# Mutating an antibody against a Streptomyces carrier domain

The target is a carrier domain-containing protein from Streptomyces, and the sequence here may be just one domain of it. The binding site is mostly helical, taking in parts of the stretches from E14 to Q26 and from I51 to H64, along with N70 and the loop residues E28, D65, L66 and I73.

Target sequence: MSSVDSLGSTDRTELFDEVRTILVEQCETSPEVAGKLTENDPMSRLGLDSITLAYVFTYFEQKHDLTFENDDIDPLRYTTVGELLDVLATRISEAAAEAR

Starting antibody Fv: VH: QVQLQQSDAELVKPGASVKISCKASGYDFTRDIMHWAKQKPEQGLEWIGYIDPDSGRAKYNEKFKGKATLTADKSSSTAYMQLNSLTSEDSAVYFCKRFFPPHWGQGTTLTVSS VL: DIQMTQSPASLSVSVGETVTITCRASENILGLLAWYQQKQGKSPQLLVYAASNLADGVPSRFSGSGSGTQYSLKINSLQSEDFGSYYCQHDYGTHWTFGGGTRLEIK

Predicted structure:
């Protein structure tokens, strides 16, 4: 087990679960839709406008002490949920490495 | 129903410290960020900082570094703000606030009086 | 830090009038802007989030708009319960600021 429990959102499963939780609690996604999401689902399945997606990114900035570029927050950059998770995981991992 | 219940008003002397609490209910305390703000009478709001209750990591407005210390107790779902070396400039109402969706505590009035 | 410039600082108006309050951010905040109403002695109450989304229970006479660096709160047909202070706040990034506030008073 990685010693990055303080960075537990870099675990892919935990990260996806964190995103599902945000969708349900903060973005009004039904628990059924959030629970059935897969990484291959198109981003449109999330039903988020660009501003709500920016809130998701801002949550992760605060949680993981990182900074996304404006281009990261552009919804047109992501075709699938997996592509969003890739960027989140990469930036979280980069932030963890810089903290040491 | 999300609620943020803050501790009671405090009357303290200059130079003392105080610890204000904010007990969260109605959501998973460890899955959202807690912010703190200050409001002096007849003045606007100032952001103090935030804490991630899961990791205990906090970030501060530069103005409040050394003045405020933010902590969280996951087992009681309670965030804390300690204010040190109190002066009359610290007399204000202090609020906790959930990041998103925003919910505010009711405020804790601090009066620093010689 | 992203500075928020809110105007006007105060406004004296009559019931039934339409009011517009503005906030300008020193940098693009991507629509991550909230508007709050605060009555004397009370905590702030959310009116609008994400620039234009009305919070639950907020009357439809309130509306928010804007993007980039320019944002507005509009109150149509102002009611007596709308008097108080209004604040904008950006939710972008890790360094948050509030606008200086607008006191809305009865003329």
């Amino acid at each position: 087990m990685s010693s990055v429990d303080s960075l537990g959102s870099t675990d892919r499963t935990e990260l996806f679960d964190e995103v599902r939780t945000i969708l349900v609690e903060q973005c009004e996604t039904s628990p059924e839709v959030a629970g059935k999401l897969t990484e291959n689902d198109p981003m449109s399945r999330l039903g988020l406008d660009s501003i709500t997606l920016a809130y998701v990114f801002t949550y992760f900035e605060q949680k993981h002490d990182l900074t996304f570029e404006n281009d990261d927050i552009d919804p047109l950059r992501y075709t699938t949920v997996g592509e969003l998770l890739d960027v989140l995981a990469t930036r979280i991992s980069e932030a963890a490495a810089e903290a040491r | 129903q999300v609620q943020l219940q803050q501790s009671d008003a405090e009357l303290v002397k200059p130079g003392a410290s105080v610890k204000i609490s904010c007990k969260a209910s109605g959501y998973d305390f460890t899955r959202d960020i807690m912010h703190w703000a200050k409001q002096k009478p007849e003045q606007g709001l100032e952001w103090i900082g935030y804490i991630d209750p899961d990791s205990g990591r906090a970030k501060y407005n530069e103005k409040f570094k050394g003045k405020a210390t933010l902590t969280a107790d996951k087992s009681s779902s309670t965030a804390y703000m300690q204010l040190n070396s109190l002066t009359s400039e610290d007399s204000a109402v202090y609020f906790c606030k959930r990041f998103f969706p925003p919910h505010w505590g009711q405020g804790t009035t601090l009066t620093v009086s010689s | 830090d992203i500075q928020m410039t809110q105007s006007p600082a105060s406004l004296s108006v009559s019931v039934g009038e339409t009011v517009t309050i503005t906030c300008r951010a020193s940098e693009n905040i991507l629509g991550l802007l909230a508007w709050y109403q605060q009555k004397q002695g009370k905590s702030p109450q959310l009116l609008v989030y994400a620039a234009s989304n009305l919070a639950d229970g907020v009357p439809s006479r309130f509306s928010g708009s804007g993007s980039g660096t320019q944002y507005s709160l509009k109150i149509n047909s102002l009611q007596s319960e709308d008097f108080g202070s209004y604040y904008c706040q950006h939710d972008y990034g890790t360094h948050w600021t509030f606008g200086g506030g607008t006191r809305l008073e009865i003329k």

Heavy-chain residues carry the prefix H:, light-chain residues carry L:, and target residues have none. Numbering runs sequentially along each chain. Every structure and outcome here is computed, with nothing measured in a lab.

Each round mutates the current lead and is compared with it. The starting antibody is the first lead.

## Round 1: H:K59L

What happens when a CDR-H2 lysine becomes leucine?

Prediction: The odds of binding barely move, and the lead stays. H:K59 forms a salt bridge with D65, while the uncharged leucine finds no steady partner. That bridge appears dispensable.

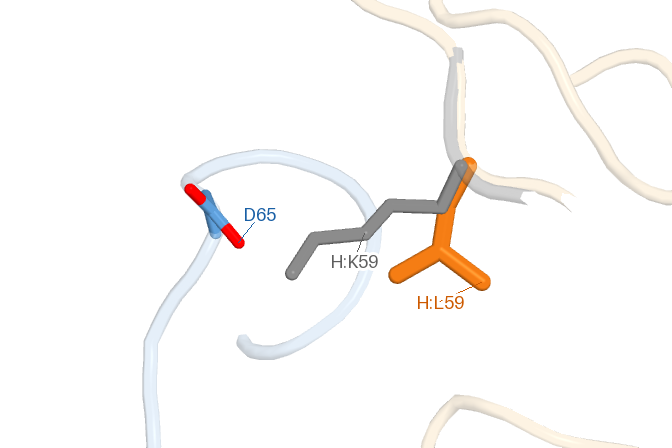
H:K59L beside target D65, with the old side chain in gray, the new one in orange and target residues in blue. Here and below, any dashes link polar atoms that lie close in one sampled model; only those that persist from model to model count as bonds in the text.

## Round 2: H:F99N+L:G93Q

How do amide side chains fare in CDR-H3 and CDR-L3?

Prediction: Binding becomes far less likely, and the model cannot place the antibody reliably. In the lead, H:F99 rests against T58, Y59 and Q62, and the L:G93 backbone hydrogen-bonds to Q62. Losing the ring's broad surface or crowding the glycine position could each be responsible.

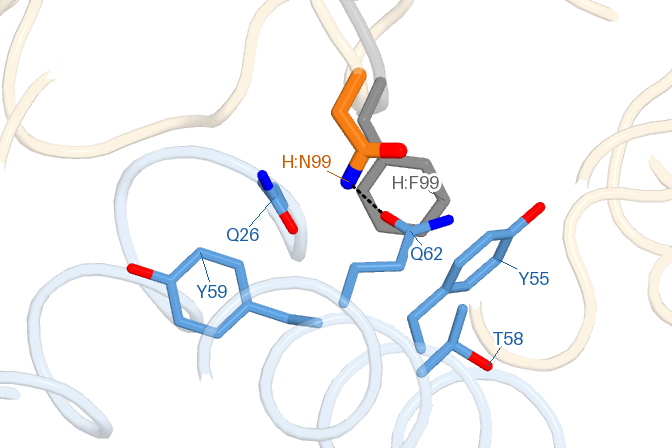
H:F99N with target Q26, Y55, T58, Y59 and Q62.

## Round 3: H:Y50E+L:D91T

What about adding an acid to CDR-H2 and removing one from CDR-L3?

Prediction: This pair is much less likely to bind, and its placement is uncertain. H:Y50 normally lies against Q62, while L:D91 touches and hydrogen-bonds to Y55. Glutamate lacks tyrosine's flat face and threonine lacks aspartate's carboxylate, so either loss may matter.

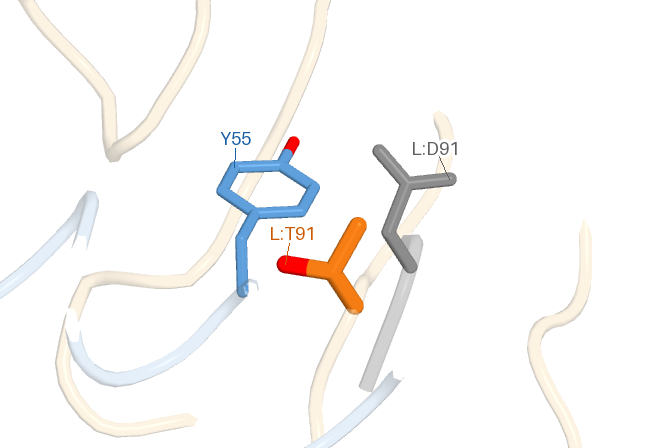
L:D91T beside target Y55, overlaid on the lead's pose.

## Round 4: H:R57H+L:L33V

What follows from shorter side chains in CDR-H2 and CDR-L1?

Prediction: The chance of binding falls steeply, with no dependable complex. H:R57 hydrogen-bonds to the backbone of Q62 and K63 and forms a salt bridge with D65, a reach histidine probably cannot match. L:L33 has no steady target contact, though it may support its loop.

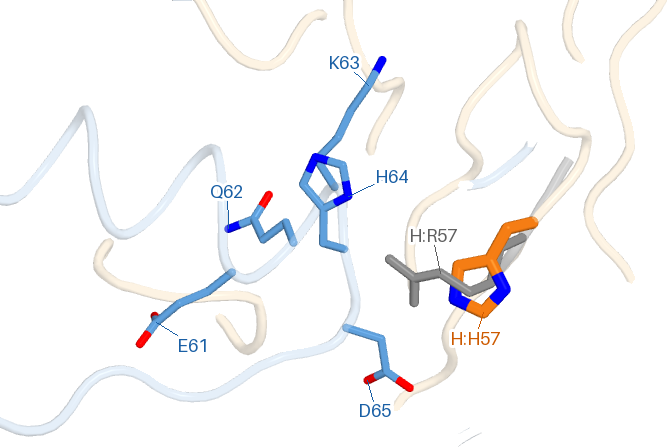
H:R57H near target E61 through D65, overlaid on the lead's pose.

## Round 5: H:D32S+H:P102H

How does the antibody respond to serine in CDR-H1 and histidine in CDR-H3?

Prediction: It is more likely to bind, and this variant becomes the current lead. H:D32's hydrogen bond to Q26 gives way to a glancing serine contact with Y59. H:H102 grazes Y55, where proline had no steady contact, and H:P101 shifts from Q26 to E25.

Such faint contacts hardly explain the gain. Removing an acid near an acidic helix or relaxing CDR-H3 may help, but neither mutation is tested alone.

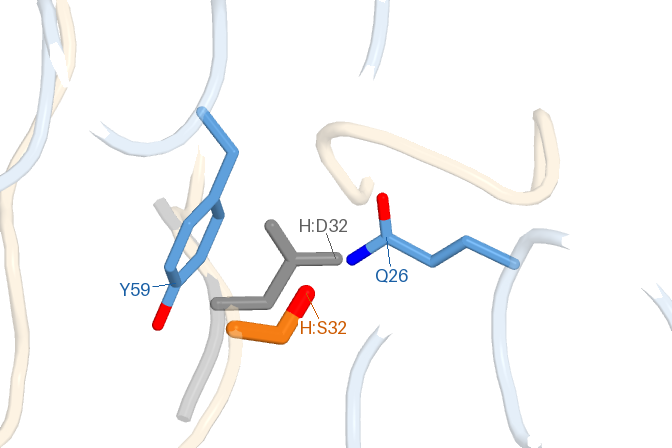
H:D32S with target Q26 and Y59.

## Round 6: H:R57W+L:Y49T

What if CDR-H2 gains an aromatic ring and the light-chain framework loses one?

Prediction: The model rates binding far less likely and finds no convincing pose. The lead's H:R57 hydrogen-bonds to the Q62 and K63 backbone and leans on H64, whereas L:Y49 only brushes E28. As in round 4, losing arginine's long, flexible hydrogen-bond donor is a plausible cause, though a second mutation again clouds the picture.

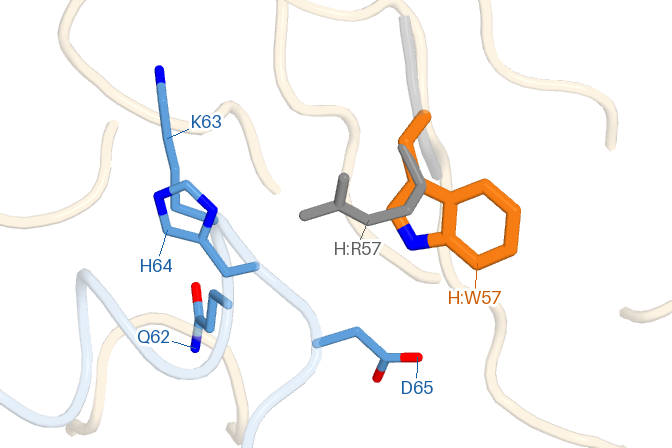
H:R57W near target Q62 through D65, overlaid on the lead's pose.

## Round 7: L:L30I

Does it matter which isomer sits at this CDR-L1 position?

Prediction: Binding is about as likely as before, so the lead is unchanged. Leucine and isoleucine both nestle against I73, suggesting that either hydrophobic shape serves.

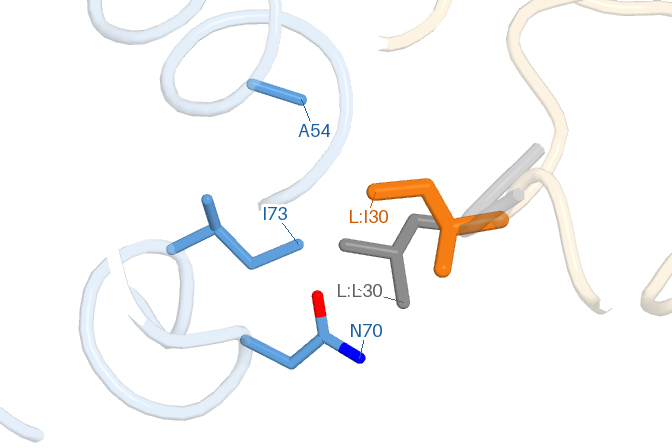
L:L30I with target A54, N70 and I73.

## Round 8: L:G93N

What does asparagine do in place of the CDR-L3 glycine?

Prediction: It makes binding less likely and is dropped. The backbone hydrogen bond to Q62 survives, but the side chain adds no contact, and H:T30 loses its backbone bond to K63. Glycine's small size or backbone freedom may suit this loop.

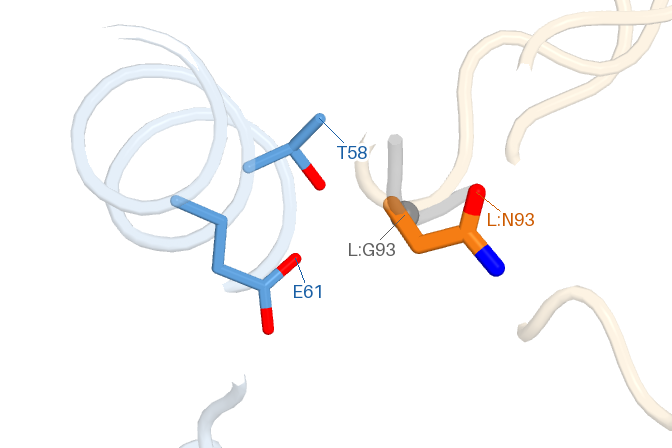
L:G93N with target T58 and E61.

## Round 9: L:L32I+L:L33V

How do neighboring beta-branched residues fare in CDR-L1?

Prediction: The variant is far less likely to bind. L:L32 spans I51, A54 and Y55, but isoleucine reaches only A54, and valine loses L:L33's light touch on Y55. L:A50 and L:Y92 gain packing, apparently too little to compensate. Branching near the backbone may fit this patch poorly, although the mutations' effects cannot be separated.

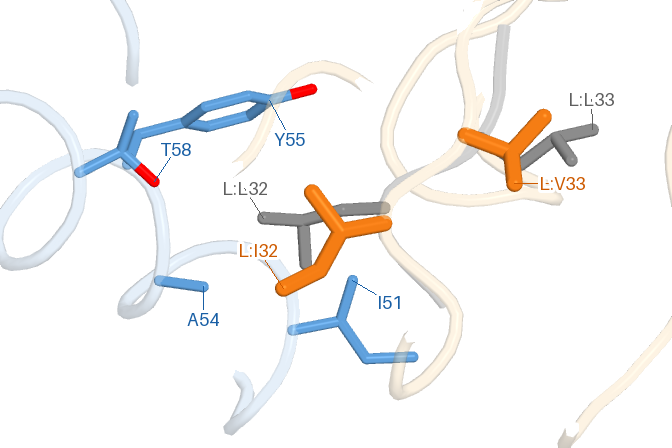
L:L32I+L:L33V with target I51, A54, Y55 and T58.

## Round 10: H:P101N

What comes of replacing the CDR-H3 proline with asparagine?

Prediction: Binding becomes more likely, making this the current lead. Proline simply rests on E25, while asparagine hydrogen-bonds to the E25 backbone and uses its own backbone to bond with Q26. Next door, H:F100 moves from Y55 to I22 and Y59. Proline has no backbone NH and restricts loop shape, so the gain plausibly reflects both new bonding and a reseated loop.

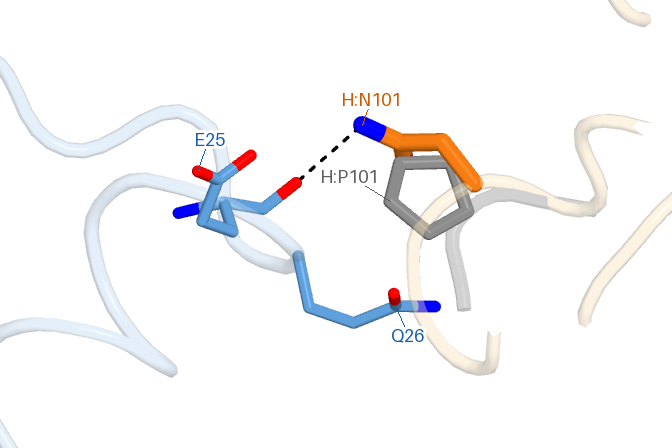
H:P101N with target E25 and Q26.

## Round 11: L:L32R+L:G93H

What happens with larger polar residues in CDR-L1 and CDR-L3?

Prediction: By the model, binding is less likely, and the lead stands. Arginine keeps leucine's packing on A54 and Y55 and adds hydrogen bonds to T58 and the A54 backbone, but loses I51. Histidine retains the backbone bond to Q62 and also engages E61.

Extra hydrogen bonds need not pay, since polar groups must shed water to form them. As in round 8, the H:T30 bond to K63 also disappears.

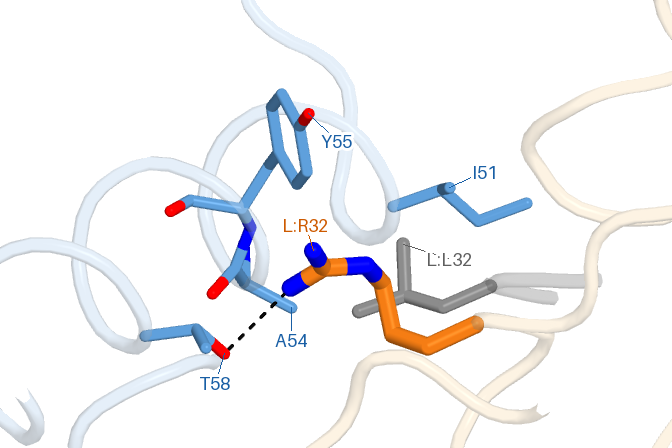
L:L32R with target I51, A54, Y55 and T58.

## Round 12: L:D91E+L:Y92K

How does an adjacent glutamate and lysine pair fare in CDR-L3?

Prediction: The pair is more likely to bind and takes over as the current lead. Glutamate preserves aspartate's packing and hydrogen bond with Y55. Lysine hydrogen-bonds to N70, whereas tyrosine only skimmed T58, N70 and I73. L:L30 also gains contact with N70, while H:N101 loses its E25 bond. A positive charge may suit this acidic target, but the credit belongs to the pair.

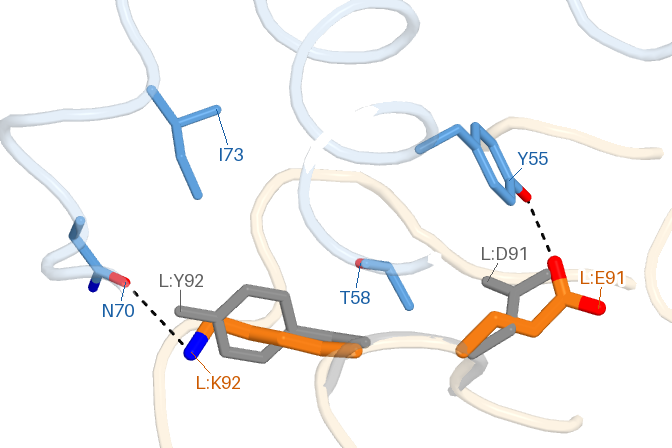
L:D91E+L:Y92K with target Y55, T58, N70 and I73.

## Round 13: H:R31W+H:F99H

What do tryptophan in CDR-H1 and histidine in CDR-H3 bring?

Prediction: They leave binding much less likely, with no trustworthy pose. In the lead, H:R31 forms a salt bridge with E14 and hydrogen-bonds to T21 and the D17 backbone, a network tryptophan is unlikely to reproduce. Histidine is also smaller and more polar than H:F99, which covers T58, Y59 and Q62. Either change could be the cause.

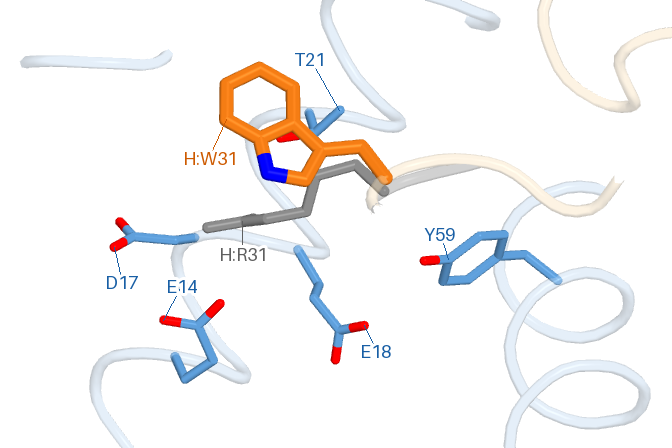
H:R31W near target E14, D17, E18, T21 and Y59, overlaid on the lead's pose.

## Round 14: H:T30Q+H:Y50S

What if a CDR-H1 side chain grows while one in CDR-H2 shrinks?

Prediction: The likelihood of binding drops sharply. H:T30's backbone bond to K63 fades to a marginal glutamine contact, and serine loses H:Y50's packing on Q62. H:R57 also lets go of the K63 backbone. Together, these losses suggest a looser hold on this end of the helix.

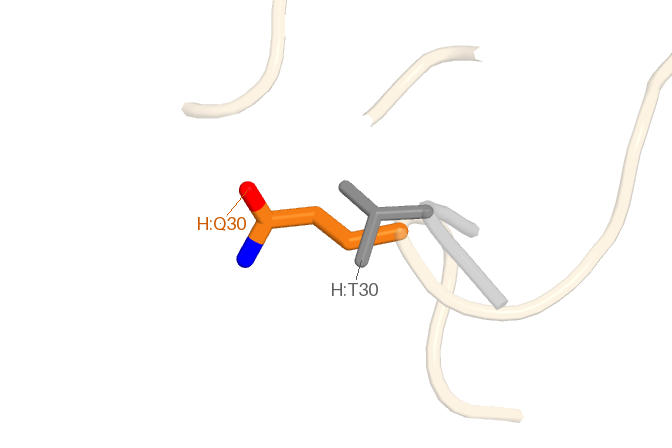
H:T30Q, with no target residue close enough to draw.

## Round 15: H:K59T

How does threonine fare in place of the CDR-H2 lysine?

Prediction: Binding is neither clearly more nor less likely, and the lead is kept. The D65 salt bridge disappears with no replacement at that position, while H:N101 regains its E25 bond. Like round 1, this suggests the bridge is optional.

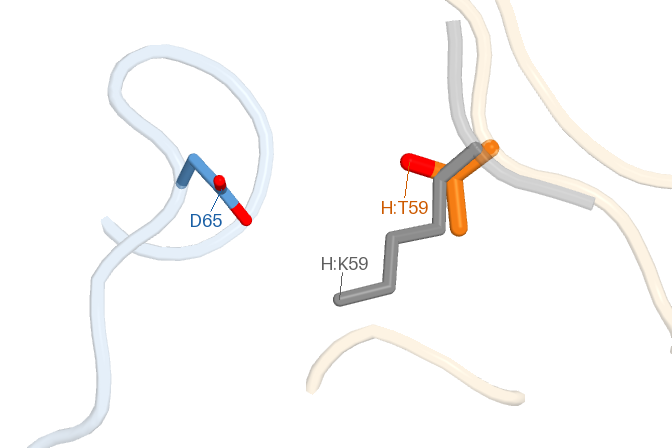
H:K59T beside target D65.

## The final design

The best design is the round 12 lead, carrying H:D32S+H:P101N+H:P102H+L:D91E+L:Y92K. By the model, it is far more likely to bind than the starting antibody, and its interface is predicted with confidence.

Final sequence: VH: QVQLQQSDAELVKPGASVKISCKASGYDFTRSIMHWAKQKPEQGLEWIGYIDPDSGRAKYNEKFKGKATLTADKSSSTAYMQLNSLTSEDSAVYFCKRFFNHHWGQGTTLTVSS VL: DIQMTQSPASLSVSVGETVTITCRASENILGLLAWYQQKQGKSPQLLVYAASNLADGVPSRFSGSGSGTQYSLKINSLQSEDFGSYYCQHEKGTHWTFGGGTRLEIK

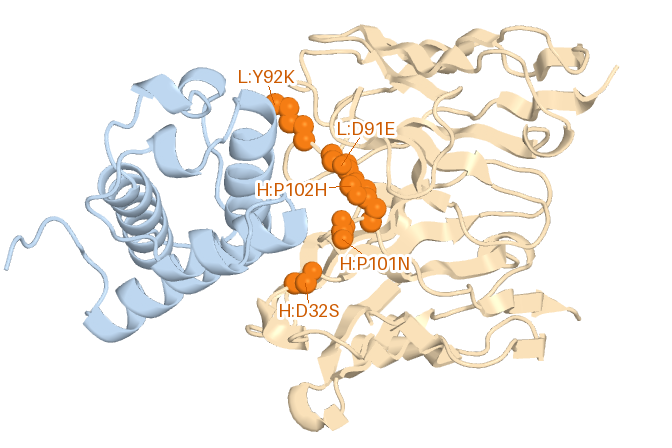
The final complex, with the target in pale blue, the antibody in pale orange and side chains that differ from the start as orange spheres.

## What this target wants

The predictions favor aromatic and hydrophobic packing at the center: H:F99 against T58, Y59 and Q62, H:F100 against I22 and Y59, H:Y50 against Q62, and L:L32 against A54 and Y55.

Around that core, they favor well-placed polar groups. H:R31 and H:R98 meet the acidic E14 and E25, H:D52 pairs with K63, and H:R57 bonds to the K63 backbone. Asparagine beats proline at H:101 beside Q26, and an acid at L:91 with lysine at L:92 suits Y55 and N70. Serine at H:32 and histidine at H:102 are favored together. There is latitude at H:59, and L:30 accepts leucine or isoleucine.

The model argues against enlarging L:G93 or replacing H:R31, H:Y50, H:R57, H:F99 or L:L32 with the residues tried here. Apart from L:G93N, those warnings rest on paired mutations, so the blame at any single position remains an inference.